Our target is a bacterial protein containing a DUF2087 domain, and its partner today is a minibinder of 94 residues.

Here is the target: MSKTPKIEYYLKDGKIETFPSKRKKIIIVLEYLITKFEMNKKYAEKEINEILNNNHLFDNPLLLRRELIDNKYLSRTSDGKAYWRI

And here is the starting binder: DAEVERLESLIGQPIQAGPMLEAKAITKRLSRERTVEVAKRAIRYPRGNEKLENKYFGKIVYVIDKAGGDRAFAAAEGAMSPSQRRKLLRYFRA

Structure prediction before any mutation:
Amino acid sequence: MSKTPKIEYYLKDGKIETFPSKRKKIIIVLEYLITKFEMNKKYAEKEINEILNNNHLFDNPLLLRRELIDNKYLSRTSDGKAYWRI
Amino acid sequence: DAEVERLESLIGQPIQAGPMLEAKAITKRLSRERTVEVAKRAIRYPRGNEKLENKYFGKIVYVIDKAGGDRAFAAAEGAMSPSQRRKLLRYFRA
């Protein structure tokens, strides 16, 4: 409880196995996930979901995508047609 | 019935690969109507308790998505607290 875990605590074979509930721990997971996206590239929502699905094991890309947007790792157009890494 | 209760139990656990894969298998066997029922229960159970609402939030998103997304959100909206509804509108359109 008092320990701040490292990213490997949340991984199995390089993919996110566990999504934590505490903000500090969530940021650790998001910092790892954003490394899977290229700078200076526009993505469709489906492409975002595909990258997330290749990098996590609990089939919840909607949650992860929203967390990346809300924490300013990704940005998007208001209509959701294009996403990019900040 | 037993699968509804099992799905409900699984979404009460931490977000981890094992429980979520079993939950996925169950959502594929349930009708969308019954999956909406599970979503409503998951919304109602923690309602009014901030810590419990936060614990269940990611699972509620998951179940609504599997139950049909925006249509399931609309069907379950009446069960939501204002706080839950506000948060879920980030994921779904009313």

The site combines two stretches of target loop, around Phe19 and from Leu57 to Asn60, with a helix bearing Leu62, Arg66 and Asp70. The binder's Ile15 and Ala17 form backbone hydrogen bonds with the first loop. Its Lys24 and Lys66 form salt bridges with Asp59 in the second, and its sixth helix rests against the target helix.

Every structure and outcome I describe is computed, and none is measured.

## Round 1: Position 15

We begin with Ile15 to Ser, which gives a predicted loss in affinity. In the starting design, our current lead, this loop isoleucine lies against the target's Phe19 and Phe58. Small, polar serine probably cannot cover those rings, and the variant has no reliable bound pose.

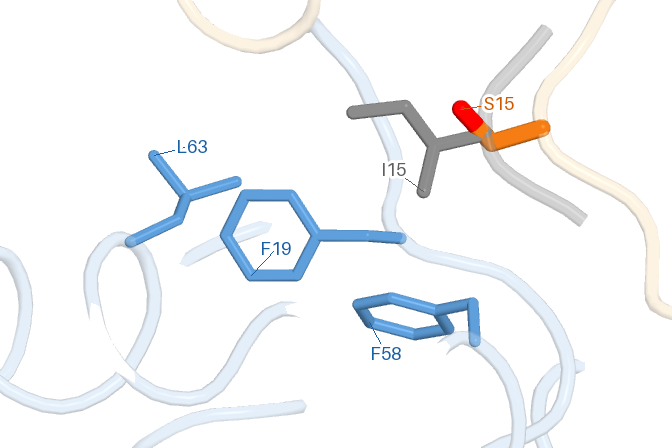
Ile15 to Ser, laid onto the lead's pose, with the old side chain gray, the new one orange, and target Phe19, Phe58 and Leu63 blue. Throughout, dashed lines are the polar contacts of just the one model drawn; a bond that most other predictions lack is treated as absent in the text.

## Round 2: Positions 62, 65 and 92

Three changes are made: Tyr62 to Gln, Asp65 to Tyr and Phe92 to Met. The predicted outcome for binding is a decline. Tyr62 normally meets target Asp59 and Asn60, Asp65 meets target Leu62, and Phe92 has no steady partner. The variant's placement is uncertain, and we cannot single out one change.

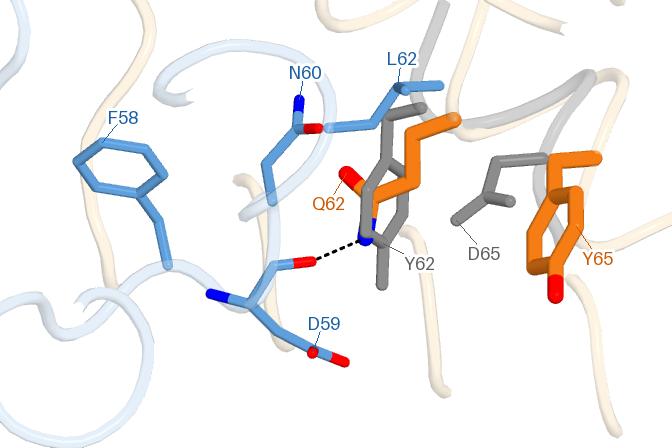
Tyr62 to Gln and Asp65 to Tyr, beside target Asp59, Asn60 and Leu62.

## Round 3: Position 91

If the binder undergoes Tyr91 to Asp, the complex is expected to form far less readily. This sixth-helix tyrosine leans on target Leu62 and Arg66. With aspartate no dependable pose emerges, suggesting that a negative charge near the arginine cannot replace a broad ring.

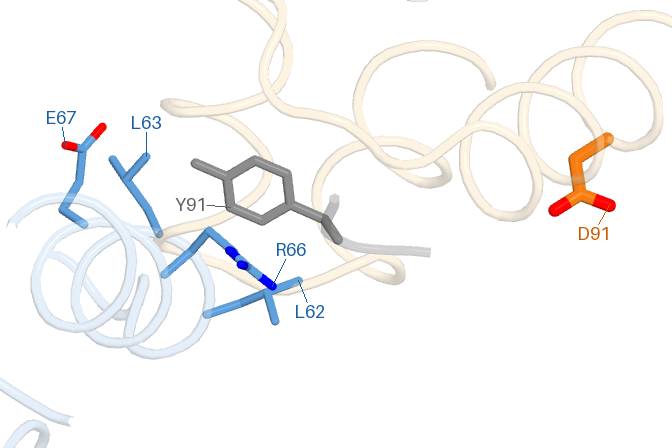
Tyr91 to Asp, laid onto the lead's pose near target Leu62 and Arg66.

## Round 4: Positions 15, 62 and 91

Combining Ile15 to Phe, Tyr62 to Ser and Tyr91 to Gln brings a large predicted loss in affinity. The original side chains touch both target loops and the helix. All that packing may be disturbed at once, but without a trustworthy pose we cannot divide the blame.

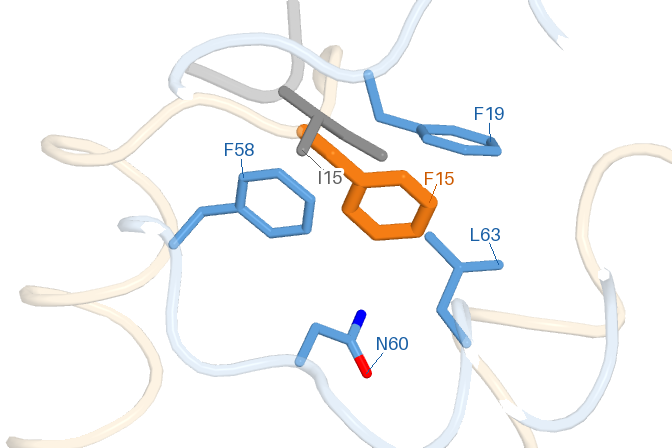
Ile15 to Phe, beside target Phe19 and Phe58.

## Round 5: Position 62

Next we change Tyr62 to Arg, and modelled binding declines sharply. You might expect this fourth-helix arginine to pair with target Asp59, yet the variant finds no convincing fit. Perhaps a flexible, charged chain packs less well than the ring, especially with two binder lysines already there.

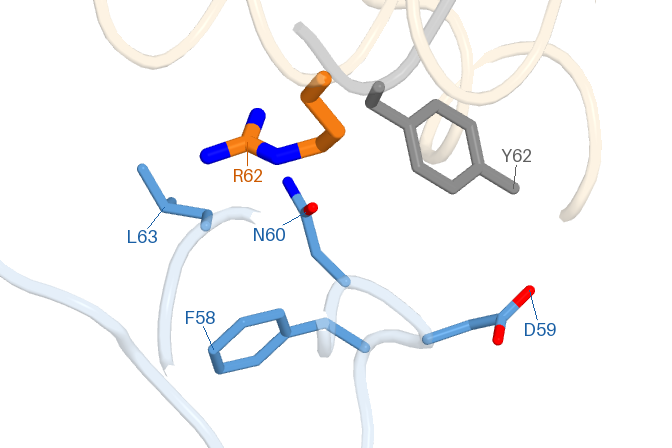
Tyr62 to Arg, laid onto the lead's pose near target Asp59 and Asn60.

## Round 6: Positions 9, 16 and 20

With Ser9 to Arg, Gln16 to Val and Met20 to Phe, the complex is predicted to form far less readily. In the lead, Ser9 makes no lasting contact, Gln16 touches target Thr18, and Met20 touches target Phe58. A rigid ring might crowd Phe58, but the pose is unresolved and any of the changes could contribute.

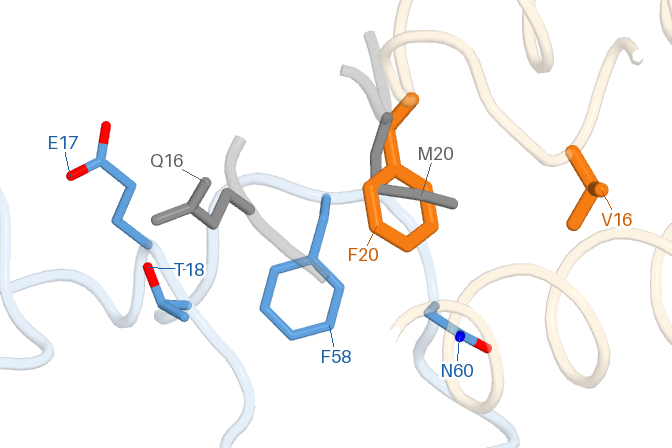
Met20 to Phe and Gln16 to Val, beside target Thr18 and Phe58.

## Round 7: Positions 65, 90 and 91

The variant with Asp65 to Met, Arg90 to Glu and Tyr91 to Glu shows a large computed loss in affinity. The original residues cover target Leu62 and Arg66, and Arg90 forms a salt bridge with target Asp70. No clear pose remains, and this round alone cannot tell us which contact matters.

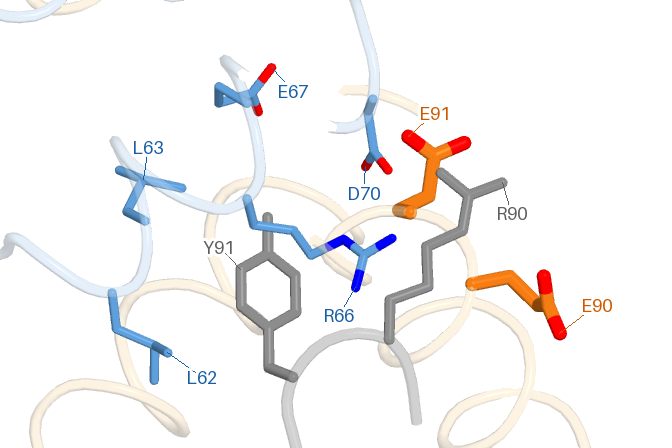
Arg90 to Glu and Tyr91 to Glu, laid onto the lead's pose near target Leu62, Arg66 and Asp70.

## Round 8: Position 15

The change here is Ile15 to Asn, and predicted binding falls steeply. Asparagine is close to isoleucine in size, yet this variant cannot be placed reliably either. Taken with serine, that suggests the target's Phe19 and Phe58 need a nonpolar neighbor.

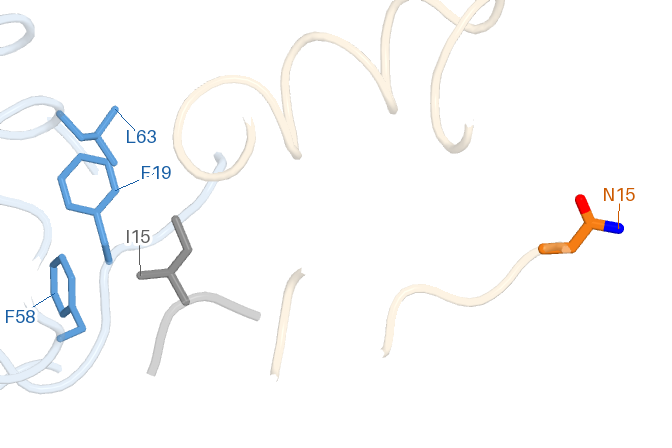
Ile15 to Asn, laid onto the lead's pose near target Phe19 and Phe58.

## Round 9: Position 16

If we change Gln16 to His, the complex is expected to form about as readily. This loop residue trades contact with target Thr18 for contact with Glu17, apparently an even exchange. The current lead keeps glutamine.

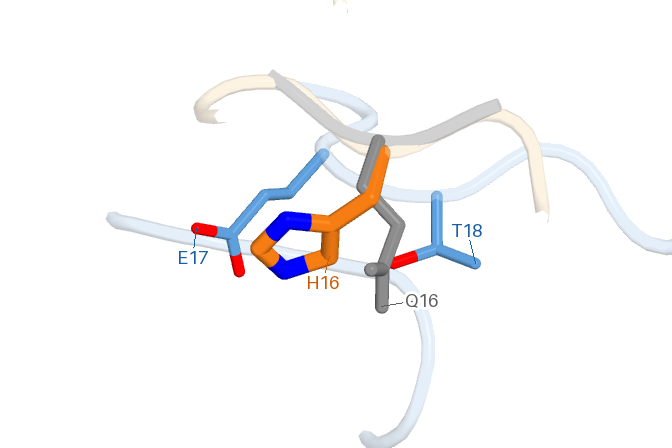
Gln16 to His, beside target Glu17 and Thr18.

## Round 10: Position 91

Tyr91 to Glu, on its own, gives a large predicted loss in affinity. Glutamate reaches farther than aspartate, but again there is no credible pose. The likely problem in both cases is removing the ring from target Leu62 and Arg66 and leaving a charge beside the leucine.

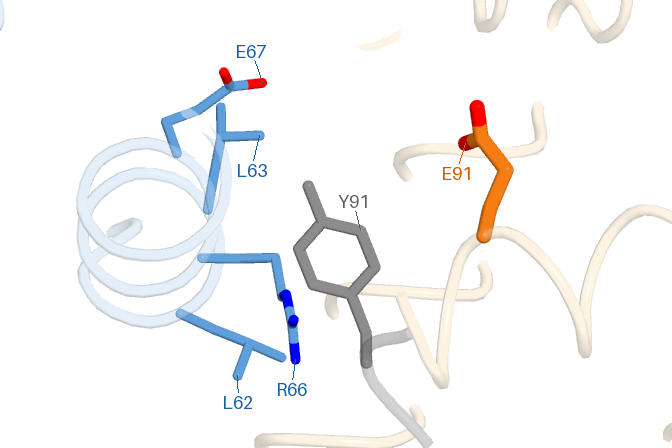
Tyr91 to Glu, laid onto the lead's pose near target Leu62 and Arg66.

## Round 11: Position 90

Now we change Arg90 to Glu, and modelled binding is essentially unchanged. The salt bridge to target Asp70 and the packing against Arg66 give way to a hydrogen bond from the binder's backbone to Arg66. So that bridge looks dispensable, and Tyr91 to Glu could account for round 7. The lead keeps arginine.

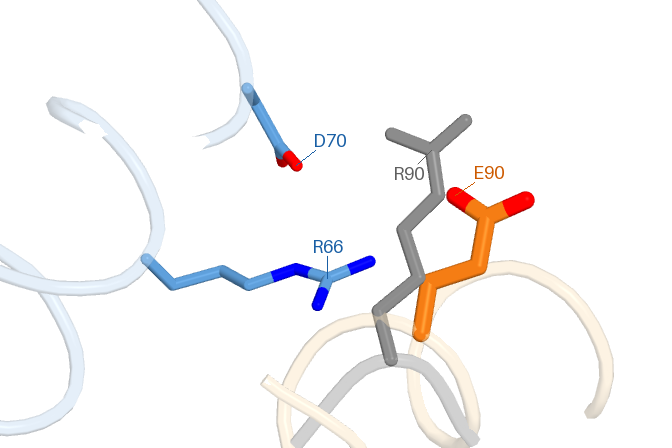
Arg90 to Glu, beside target Arg66 and Asp70.

## Round 12: Position 62

If the binder undergoes Tyr62 to Phe, the complex is predicted to form far more readily. The ring still lies against target Asp59 and Asn60, and the binder's Lys66 gains a hydrogen bond to the backbone of Asp59. Only a hydroxyl is removed, so it may have been costly to bury or in the way of a closer fit. This becomes the current lead.

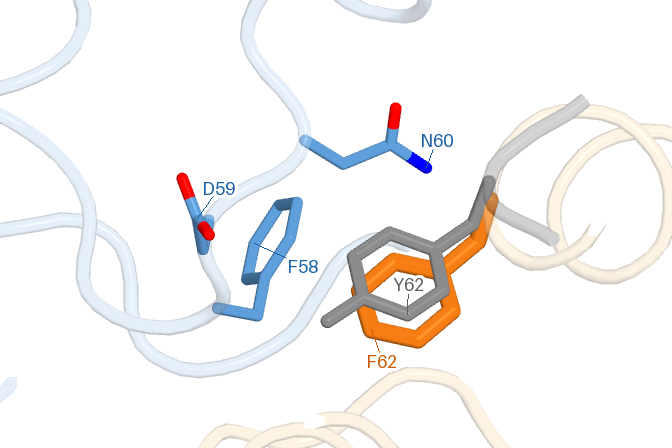
Tyr62 to Phe, beside target Phe58, Asp59 and Asn60.

## Round 13: Position 20

Met20 to Asp, made on that lead, gives a predicted gain in affinity. Either side chain in this second-helix position rests against target Phe58, while the binder's Gln16 eases away from target Thr18. These contacts do not explain the gain. Asp20 joins Phe62 in the current lead.

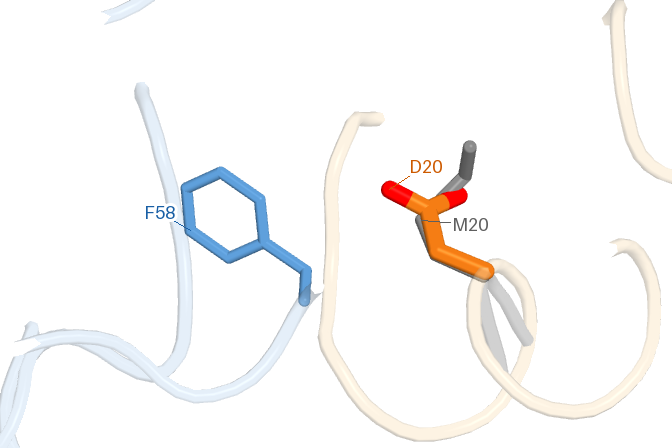
Met20 to Asp, beside target Phe58.

## Round 14: Position 16

We change Gln16 to Ser, and the computed outcome for binding is a decline. Glutamine now only grazes target Glu17, Thr18 and Phe58, whereas serine sits against Thr18. An added contact, then, is no guarantee of improvement, and the cause of the decline is unclear.

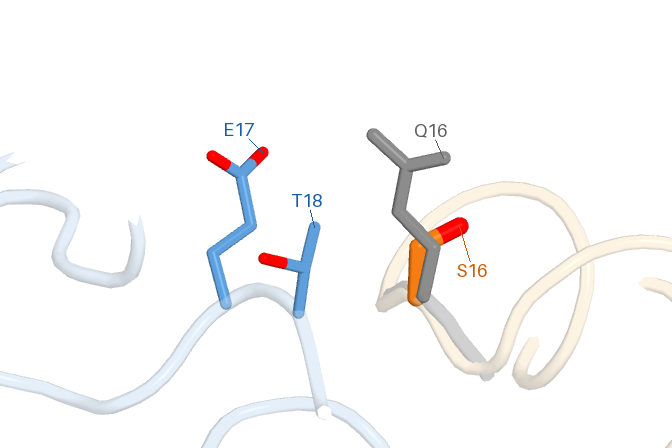
Gln16 to Ser, beside target Glu17 and Thr18.

## Round 15: Position 12

With Gly12 to Pro, the complex is expected to form far less readily. This first-helix glycine has no consistent target contact, yet the variant loses its well-defined pose. Proline restricts the backbone and lacks an amide hydrogen, so it may distort the approach to the loop carrying Ile15.

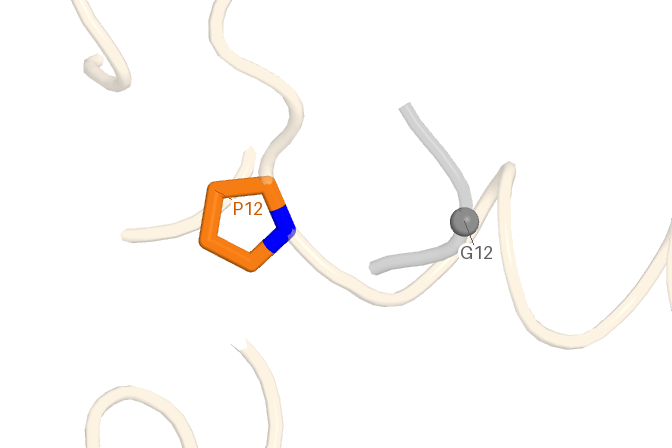
Gly12 to Pro, laid onto the lead's pose, with no target residue close enough to draw.

## Round 16: Position 24

The variant Lys24 to Met shows a large predicted loss in affinity. Lysine reaches from the second helix to lie against target Asp59 and form a salt bridge. Methionine is similarly long but neutral, and leaves the pose uncertain, so the charge is probably what counts.

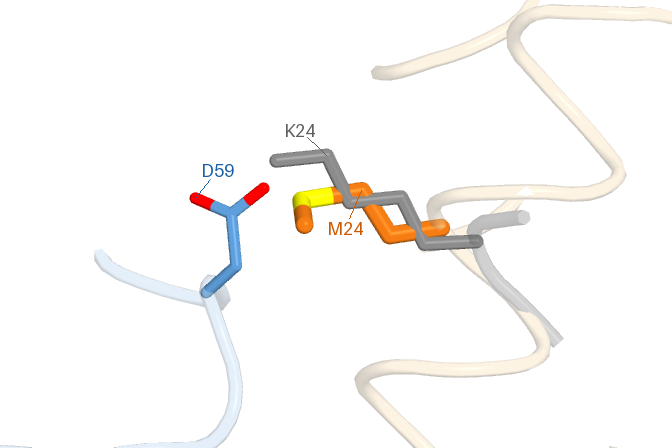
Lys24 to Met, beside target Asp59.

## Round 17: Position 16

The change is Gln16 to Arg, and modelled binding declines. Arginine settles against target Thr18, which glutamine only brushes. Elsewhere, the binder's Tyr91 picks up contact with target Leu62, while its Ala94 loses a backbone hydrogen bond to target Arg76. That loss may outweigh the added packing.

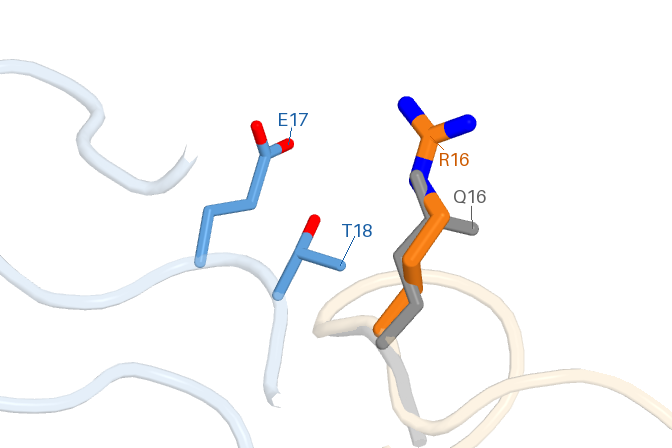
Gln16 to Arg, beside target Glu17 and Thr18.

## Round 18: Positions 16, 20 and 55

If the binder takes Gln16 to Ser, Asp20 to Met and Lys55 to Phe together, the complex is predicted to form more readily. Ser16 gains packing against target Thr18, and Met20 keeps the contact with target Phe58. In the fourth helix, Phe55 just skims target Ser21, where lysine had no steady contact.

Serine alone fared worse, and methionine earlier trailed aspartate, so it is tempting to credit Phe55. But it is never tested alone, and the changes may depend on one another. All three are carried forward.

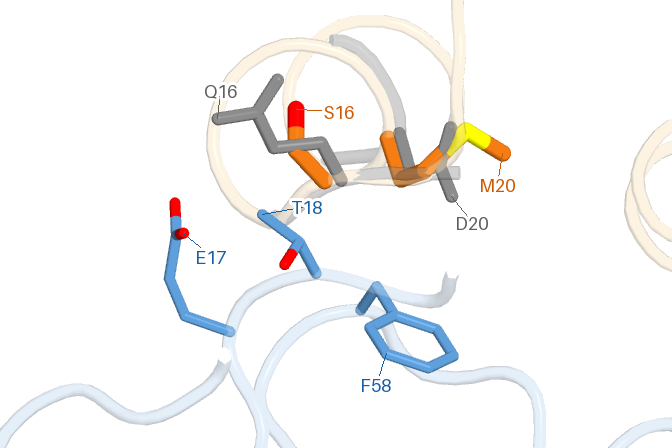
Gln16 to Ser and Asp20 to Met, beside target Glu17, Thr18 and Phe58.

## What the target asks for

Round 18 gives our best design overall: DAEVERLESLIGQPISAGPMLEAKAITKRLSRERTVEVAKRAIRYPRGNEKLENFYFGKIVFVIDKAGGDRAFAAAEGAMSPSQRRKLLRYFRA

It differs from the start by Gln16 to Ser, Lys55 to Phe and Tyr62 to Phe. Its predicted binding is far better, and its interface is modelled with confidence.

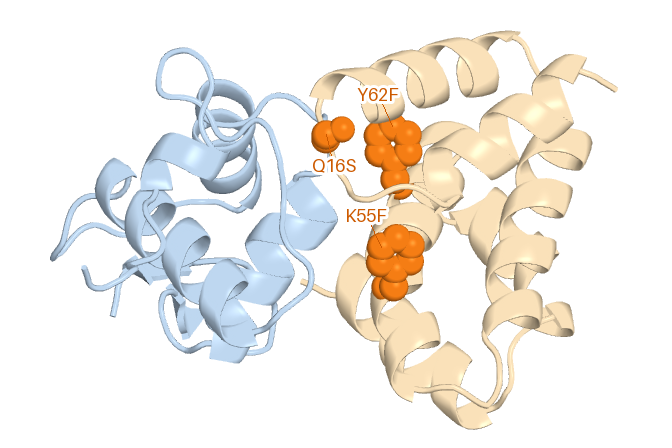
The final complex, with the target pale blue, the binder pale orange, and side chains that differ from the start as orange spheres.

So what should you take away? The predictions favor a binder that pairs its backbone with the target's Glu17 and Phe19 and supplies four key side chains. Nonpolar Ile15 covers target Phe19 and Phe58, and positively charged Lys24 meets target Asp59, alongside the binder's Lys66. Phe62 lays a ring with no hydroxyl against target Asp59 and Asn60. Aromatic Tyr91 rests on the target helix, at Leu63 and Arg66 in the final design, while the binder's Phe92 covers target Leu62.

There is more freedom at binder position 90, which tolerates a charge reversal, and the preferences at 16 and 20 may depend on the surrounding sequence. The predictions advise against polar residues at 15, a neutral replacement at 24, arginine at 62, acids at 91 and proline at 12.